Changes to a minibinder against a Natronospirillum protein

The target was a carboxypeptidase regulatory-like domain-containing protein from Natronospirillum.

Target sequence: MKTLMQLASTGLLALALALPAAALDYWSGGVGSEARAEAPTDYNTTFEFFERSGSFLAGVEVRLTDGNGDVLLETTSTGPWLMVNLDEGAYRIEATRESTGEVQRVRFNVASGQQEKYGLRFME

Starting minibinder sequence: MKKKLRVLITNLGDEDVTVTVTYDGKEKTVTLDKGDDKKDIWFEIEISSSSSLSIDDDKFSIKTSDGKNTKLYVLIYLDDEDD

This is the structural model for those sequences.
Amino acid sequence: MKTLMQLASTGLLALALALPAAALDYWSGGVGSEARAEAPTDYNTTFEFFERSGSFLAGVEVRLTDGNGDVLLETTSTGPWLMVNLDEGAYRIEATRESTGEVQRVRFNVASGQQEKYGLRFME
Amino acid sequence: MKKKLRVLITNLGDEDVTVTVTYDGKEKTVTLDKGDDKKDIWFEIEISSSSSLSIDDDKFSIKTSDGKNTKLYVLIYLDDEDD
């Protein structure tokens, strides 16, 4: 057996470089009334996170995918709001409260000319 | 335990919009008139006692009709049956 036939194992290292994070433009914030008053108004999709008591939450890990399953954004919210601009189409948000591990998943669409705000209430 | 999955939808925009909310194969469709119309949609659901009370992507979806100047607020939460 020729030792040169063992080169196939080298290809496994290349897979680690193939998965960059998506670079969708987004905004997160809204801690405090001043930040909420100054939040941008030119995003078409807003997610608002709060707990069972009605208190706003930060620290929500978000994975946003399109209808093809491609990841558009992975980030952690820095306030109760996460805002994105999305083209018309079907999408899925997976929102995980980091402190508890509670996960919410919602499929939604973006229609042309719509602004939508989704309030996601975590149970813990 | 029994919970209500509630979806409160407010149309803040200048055009009528139709929203279909689906949970576990059940659909409810509402039309919201322009100018702050609100609809309250709910489903009675049974959940385990685990802390993972969340909405599963295989069960829950929200679809809105096409619109040119629509603006919606969609509030999603679990509520107790004794409310």

Every structure described here, and every gain, loss or tie in binding, was estimated by computation rather than measured.

In the first step, changing binder threonine 70 to serine and isoleucine 76 to threonine was expected to weaken binding. Thr70 had hydrogen bonded to target Gln114, while Ile76, in a binder strand, had packed against target Val106 and Leu120. The variant could not be placed reliably on the target. A smaller, polar threonine may have covered that hydrophobic patch poorly, although either change could have been responsible. The starting design remained the current lead.

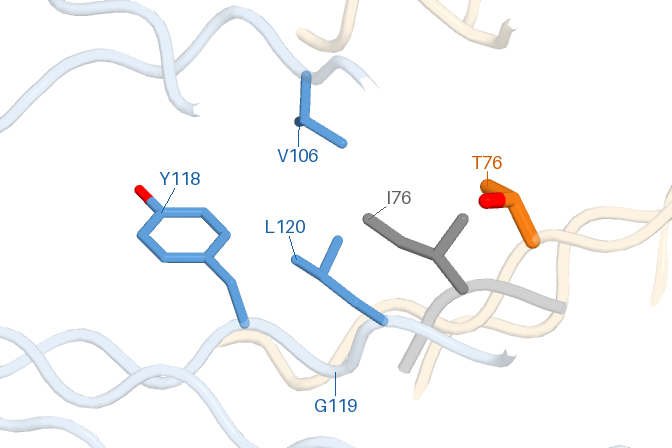
Binder isoleucine 76 to threonine near target Val106 and Leu120, with the old side chain gray, the new one orange and target residues blue. In every panel, a dashed line is a polar contact in that particular model; the discussion ignores those that don't recur across predictions.

The predicted effect of changing binder lysine 63 to methionine and tyrosine 73 to methionine was that binding became much weaker. Lys63 had rested against target Asn109, and Tyr73 had hydrogen bonded to target Glu48 while packing on Lys117. No dependable model of the complex emerged. Methionine lacks the hydroxyl that tyrosine offered the glutamate, which plausibly contributed.

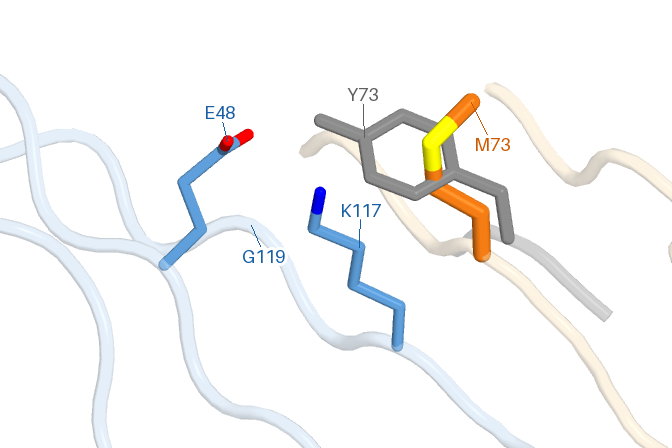
Binder tyrosine 73 to methionine, laid onto the earlier pose, with target Glu48, Lys117 and Gly119.

Next, binder threonine 70 was changed to alanine and tyrosine 73 to valine. The predicted outcome was a steep decline in binding, and the binder's position was again uncertain. Neither new side chain could form a hydrogen bond, so the side-chain links to target Gln114 and Glu48 were both unavailable. Their separate costs could not be judged.

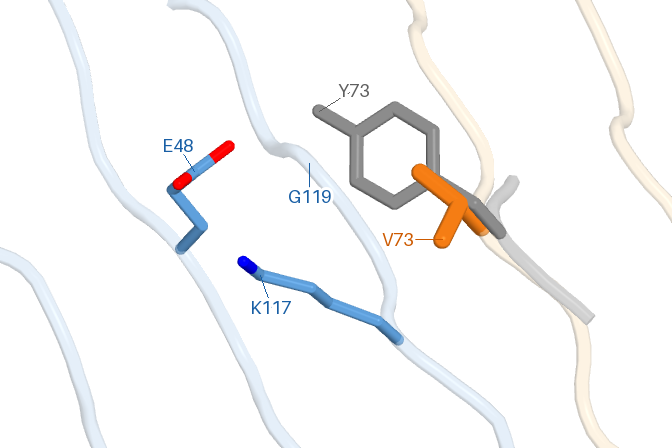
Binder tyrosine 73 to valine, laid onto the earlier pose, with target Glu48, Lys117 and Gly119.

With binder leucine 53 changed to lysine, binding was expected to stay level with the current lead. This loop residue gave up packing on target Met123, and instead packed on Glu102 and hydrogen bonded to the Thr100 backbone. Binder Asp58 also gained a salt bridge to target Arg107. The exchange apparently balanced out, and the change was not kept.

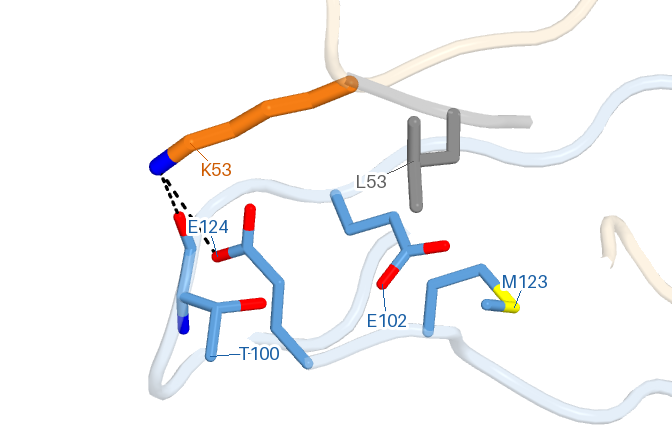
Binder leucine 53 to lysine, with target Thr100, Glu102 and Met123.

Changing binder serine 54 to glutamine produced a predicted tie with the current lead. The longer side chain still packed on target Val103 but lost the serine's hydrogen bond to that residue's backbone. The salt bridge from binder Asp58 to target Arg107 appeared here too, perhaps in compensation. The lead stayed as it was.

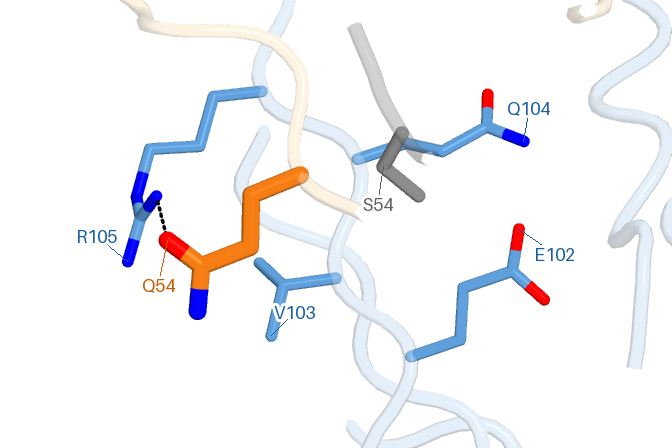
Binder serine 54 to glutamine, with target Glu102, Val103, Gln104 and Arg105.

Changing binder serine 54 to aspartate and leucine 75 to histidine was expected to leave binding about the same. Asp54 traded the contacts with target Val103 for a salt bridge to Arg105. His75 stayed against target Gly119 but packed on Arg121 in place of Phe50. An exposed salt bridge often adds little, because water already solvates both charges, though opposing effects might also have cancelled. Neither change was retained.

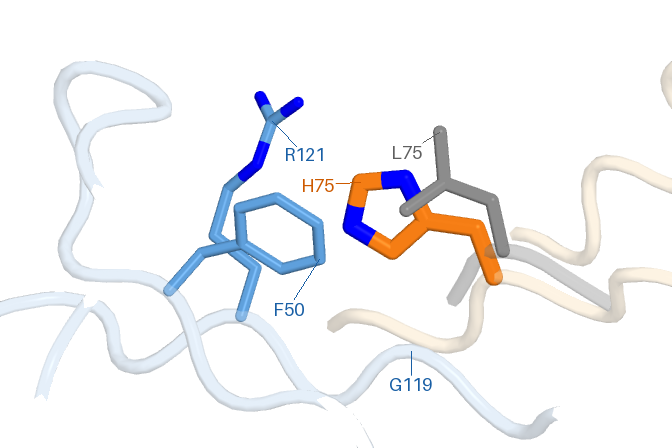
Binder leucine 75 to histidine, with target Phe50, Gly119 and Arg121.

The computed effect of changing binder tyrosine 73 to leucine and tyrosine 77 to phenylalanine was that binding became far weaker, and the complex could not be modelled with confidence. Phenylalanine preserved the ring with which Tyr77 had packed on target Arg121, whereas leucine removed both ring and hydroxyl beside target Lys117 and Glu48. Together with the earlier replacements, this cast suspicion on position 73 without isolating it.

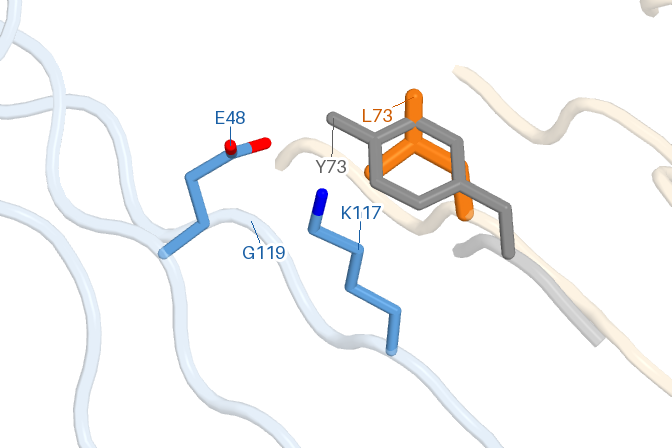
Binder tyrosine 73 to leucine, with target Glu48, Lys117 and Gly119.

The following step changed binder aspartate 57 to tyrosine and asparagine 69 to histidine. Predicted binding declined, and no trustworthy pose was found. Asp57 had formed a salt bridge with target Arg92 and packed on Arg105, while Asn69 had only grazed target Gly113. Losing a negative charge beside these arginines seemed the likelier cause.

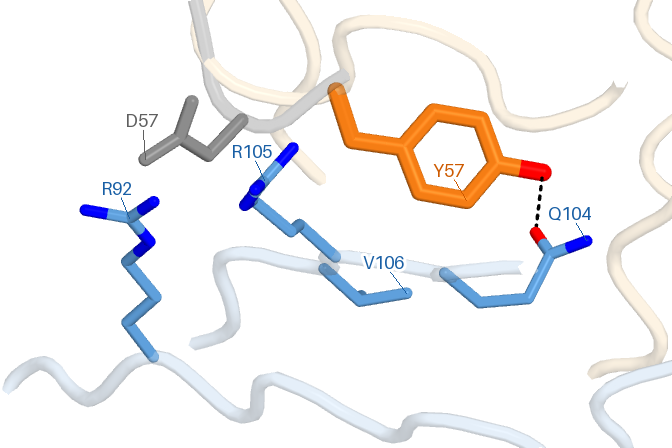
Binder aspartate 57 to tyrosine, with target Arg92, Gln104, Arg105 and Val106.

Once binder valine 74 was changed to isoleucine, binding was expected to increase greatly over the current lead. Both residues paired through their backbone with target Lys117 and Gly119 and packed on Tyr118. Binder Lys71 and Leu72 lost their packing on target Gln115 and Glu116, so the contacts alone did not explain the gain. Isoleucine shares valine's strand-favoring branched shape, and its extra carbon may have fitted more snugly against Tyr118. This variant became the current lead.

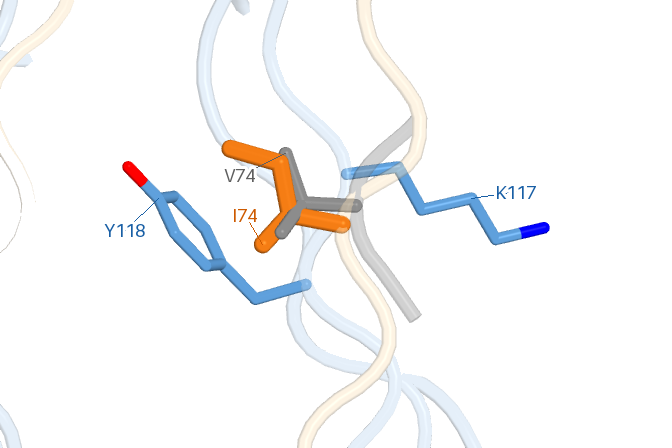
Binder valine 74 to isoleucine, with target Lys117 and Tyr118.

Changing binder aspartate 57 to threonine and tyrosine 77 to histidine left a large predicted advantage with the current lead. The variant had no well-defined placement. Threonine, like tyrosine before it, could not form a salt bridge with target Arg92, and histidine offered target Arg121 a smaller, more polar ring. Either loss might have mattered.

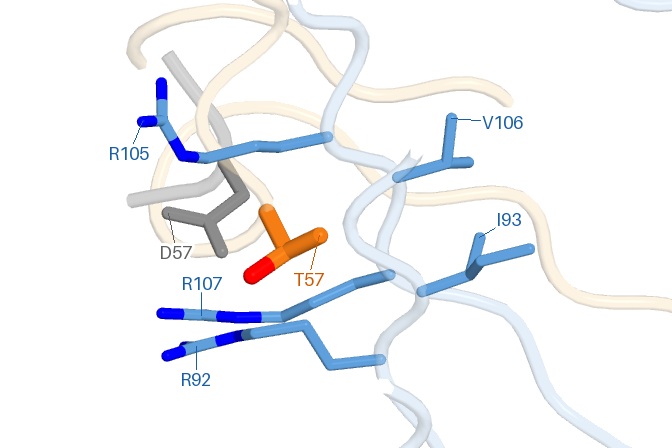
Binder aspartate 57 to threonine, laid onto the earlier pose, with target Arg92, Arg105 and Arg107.

Changing binder threonine 64 to isoleucine was expected to improve binding. This strand residue kept its backbone hydrogen bond to target Asn109, but exchanged side-chain hydrogen bonds to Asn109, Gln114 and Glu116 for packing on Glu116. Nearby, binder Thr70 and Leu72 gained hydrogen bonds to Glu116, and binder Asn69 paired with the target Ser112 backbone. Leu72 lost its backbone pairing with target Gln115, and binder Asp66 no longer lay near the like-charged target Glu88. The benefit may have come from this whole rearrangement, and Ile64 joined Ile74 in the current lead.

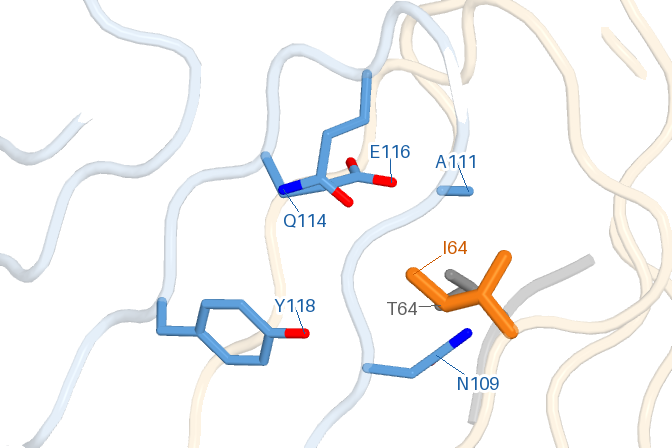
Binder threonine 64 to isoleucine, with target Asn109, Gln114, Glu116 and Tyr118.

The predicted effect of changing binder lysine 59 to glutamate was that binding became weaker. Neither side chain made lasting contact with the target, so the effect was probably indirect. Binder Phe60 and Asn69 lost backbone pairing with target Arg107 and Ser112, and binder Leu72 switched its backbone bond from target Glu116 to Gln115. Reversing a charge next to the binder's Asp57 and Asp58 may have unsettled the loop. Lys59 was retained.

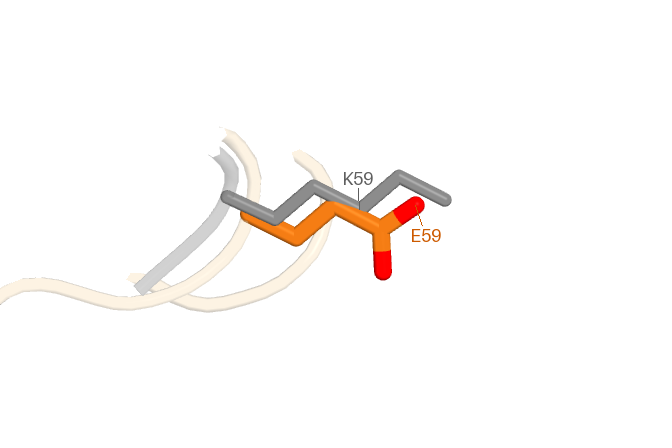
Binder lysine 59 to glutamate, with no target residue close enough to be drawn.

Binder serine 65 was then changed to lysine and leucine 72 to asparagine. The predicted outcome was an improvement in binding. Position 65 had no persistent target contact before or after. Asn72 kept the leucine's packing on target Glu116 and its backbone bonds to Glu116 and Lys117, while its amide added a hydrogen bond to Glu116. Binder Thr70 also gained one to target Gln114. A donor beside the glutamate was a plausible explanation, but a contribution from Lys65 could not be excluded. Both changes entered the current lead.

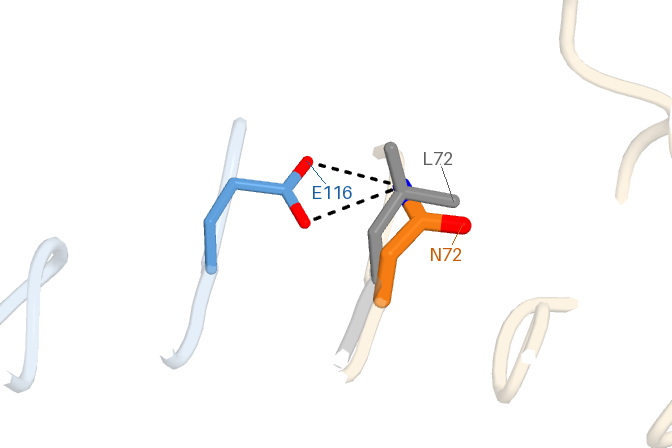
Binder leucine 72 to asparagine, with target Glu116.

With binder tyrosine 73 changed to tryptophan, binding was expected to decrease relative to the current lead. The larger ring still packed on target Lys117, but lost the hydrogen bond to Glu48 and the packing on Gly119. Because this change was made alone, it supported the inference that tyrosine's shape and hydroxyl suited the site, and Tyr73 stayed.

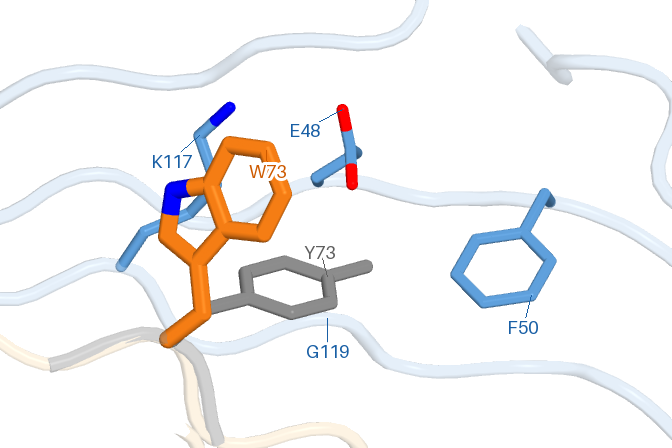
Binder tyrosine 73 to tryptophan, with target Glu48, Phe50, Lys117 and Gly119.

Changing binder lysine 63 to arginine gave neither design a predicted advantage. Both positively charged side chains merely brushed target Asn109, so little at the interface distinguished them. Binder Ile55 lost its backbone pairing with target Val103 at no evident cost. The change was not carried forward.

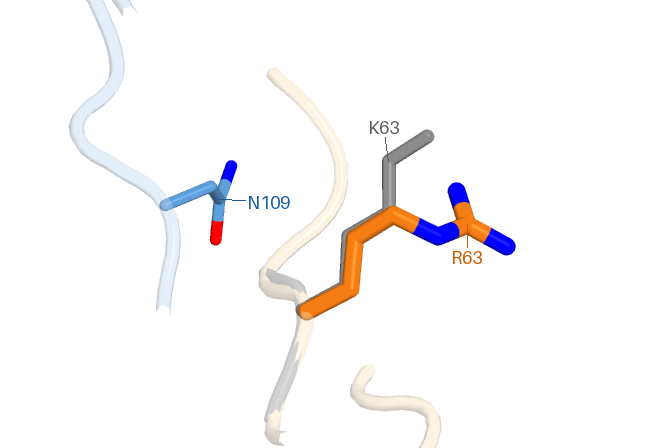
Binder lysine 63 to arginine, with target Asn109.

Changing binder serine 52 to valine was expected to leave binding essentially unchanged. Either loop residue made only glancing contact with target Gly101, which presumably gave valine little surface to pack against. The current lead was kept.

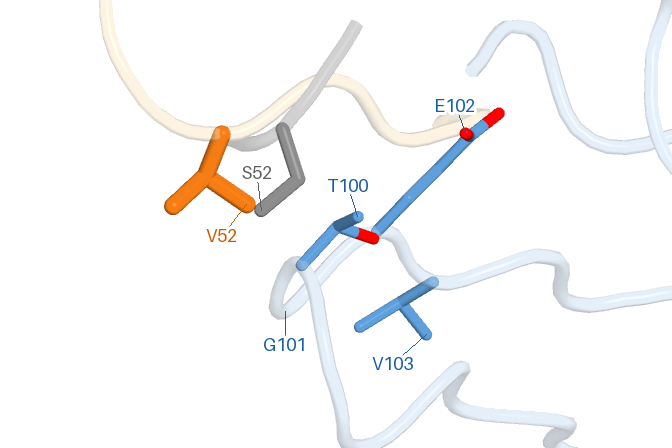
Binder serine 52 to valine, with target Thr100, Gly101, Glu102 and Val103.

The best design overall carried Ile64, Lys65, Asn72 and Ile74. It had a confidently modelled interface and was predicted to bind far better than the starting design.

Final sequence: MKKKLRVLITNLGDEDVTVTVTYDGKEKTVTLDKGDDKKDIWFEIEISSSSSLSIDDDKFSIKIKDGKNTKNYILIYLDDEDD

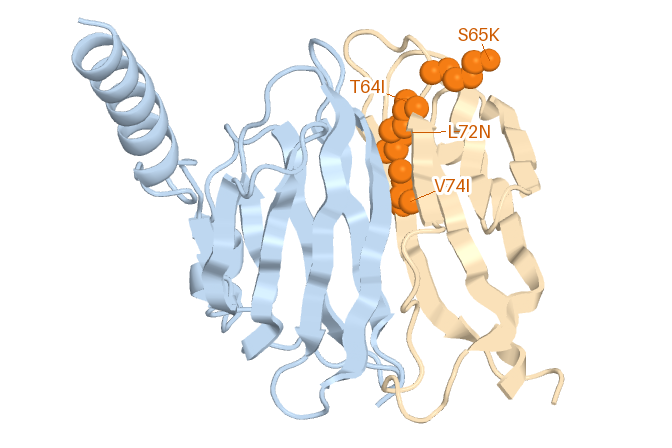
The whole final complex, with the target pale blue, the binder pale orange and side chains that differ from the start as orange spheres.

For this target, the predictions favored two binder strands pairing through their backbones, one with target Arg107 and the other along Gln115 to Arg121. They favored isoleucine at binder position 74 against target Tyr118, isoleucine at 64 against Glu116, and tyrosine at 73 reaching Glu48. Asparagine at 72 suited target Glu116, although it was only tested together with Lys65. The best model also kept hydrophobic binder residues at 60, 62 and 76 over target Val106, Thr70 bonded to target Gln114 and Glu116, and Tyr77 against target Arg121. Acidic binder residues met the target's Arg92 and Arg52, a role filled in that model by Asp58 and Asp80.

The predictions tolerated the changes at binder positions 52 to 54, and arginine at 63, without rewarding them. They argued against replacing Tyr73 or reversing the charge of Lys59. On the less certain evidence of paired changes, they also disfavored neutralizing Asp57, shortening Thr70, altering Tyr77 or making Ile76 smaller and polar.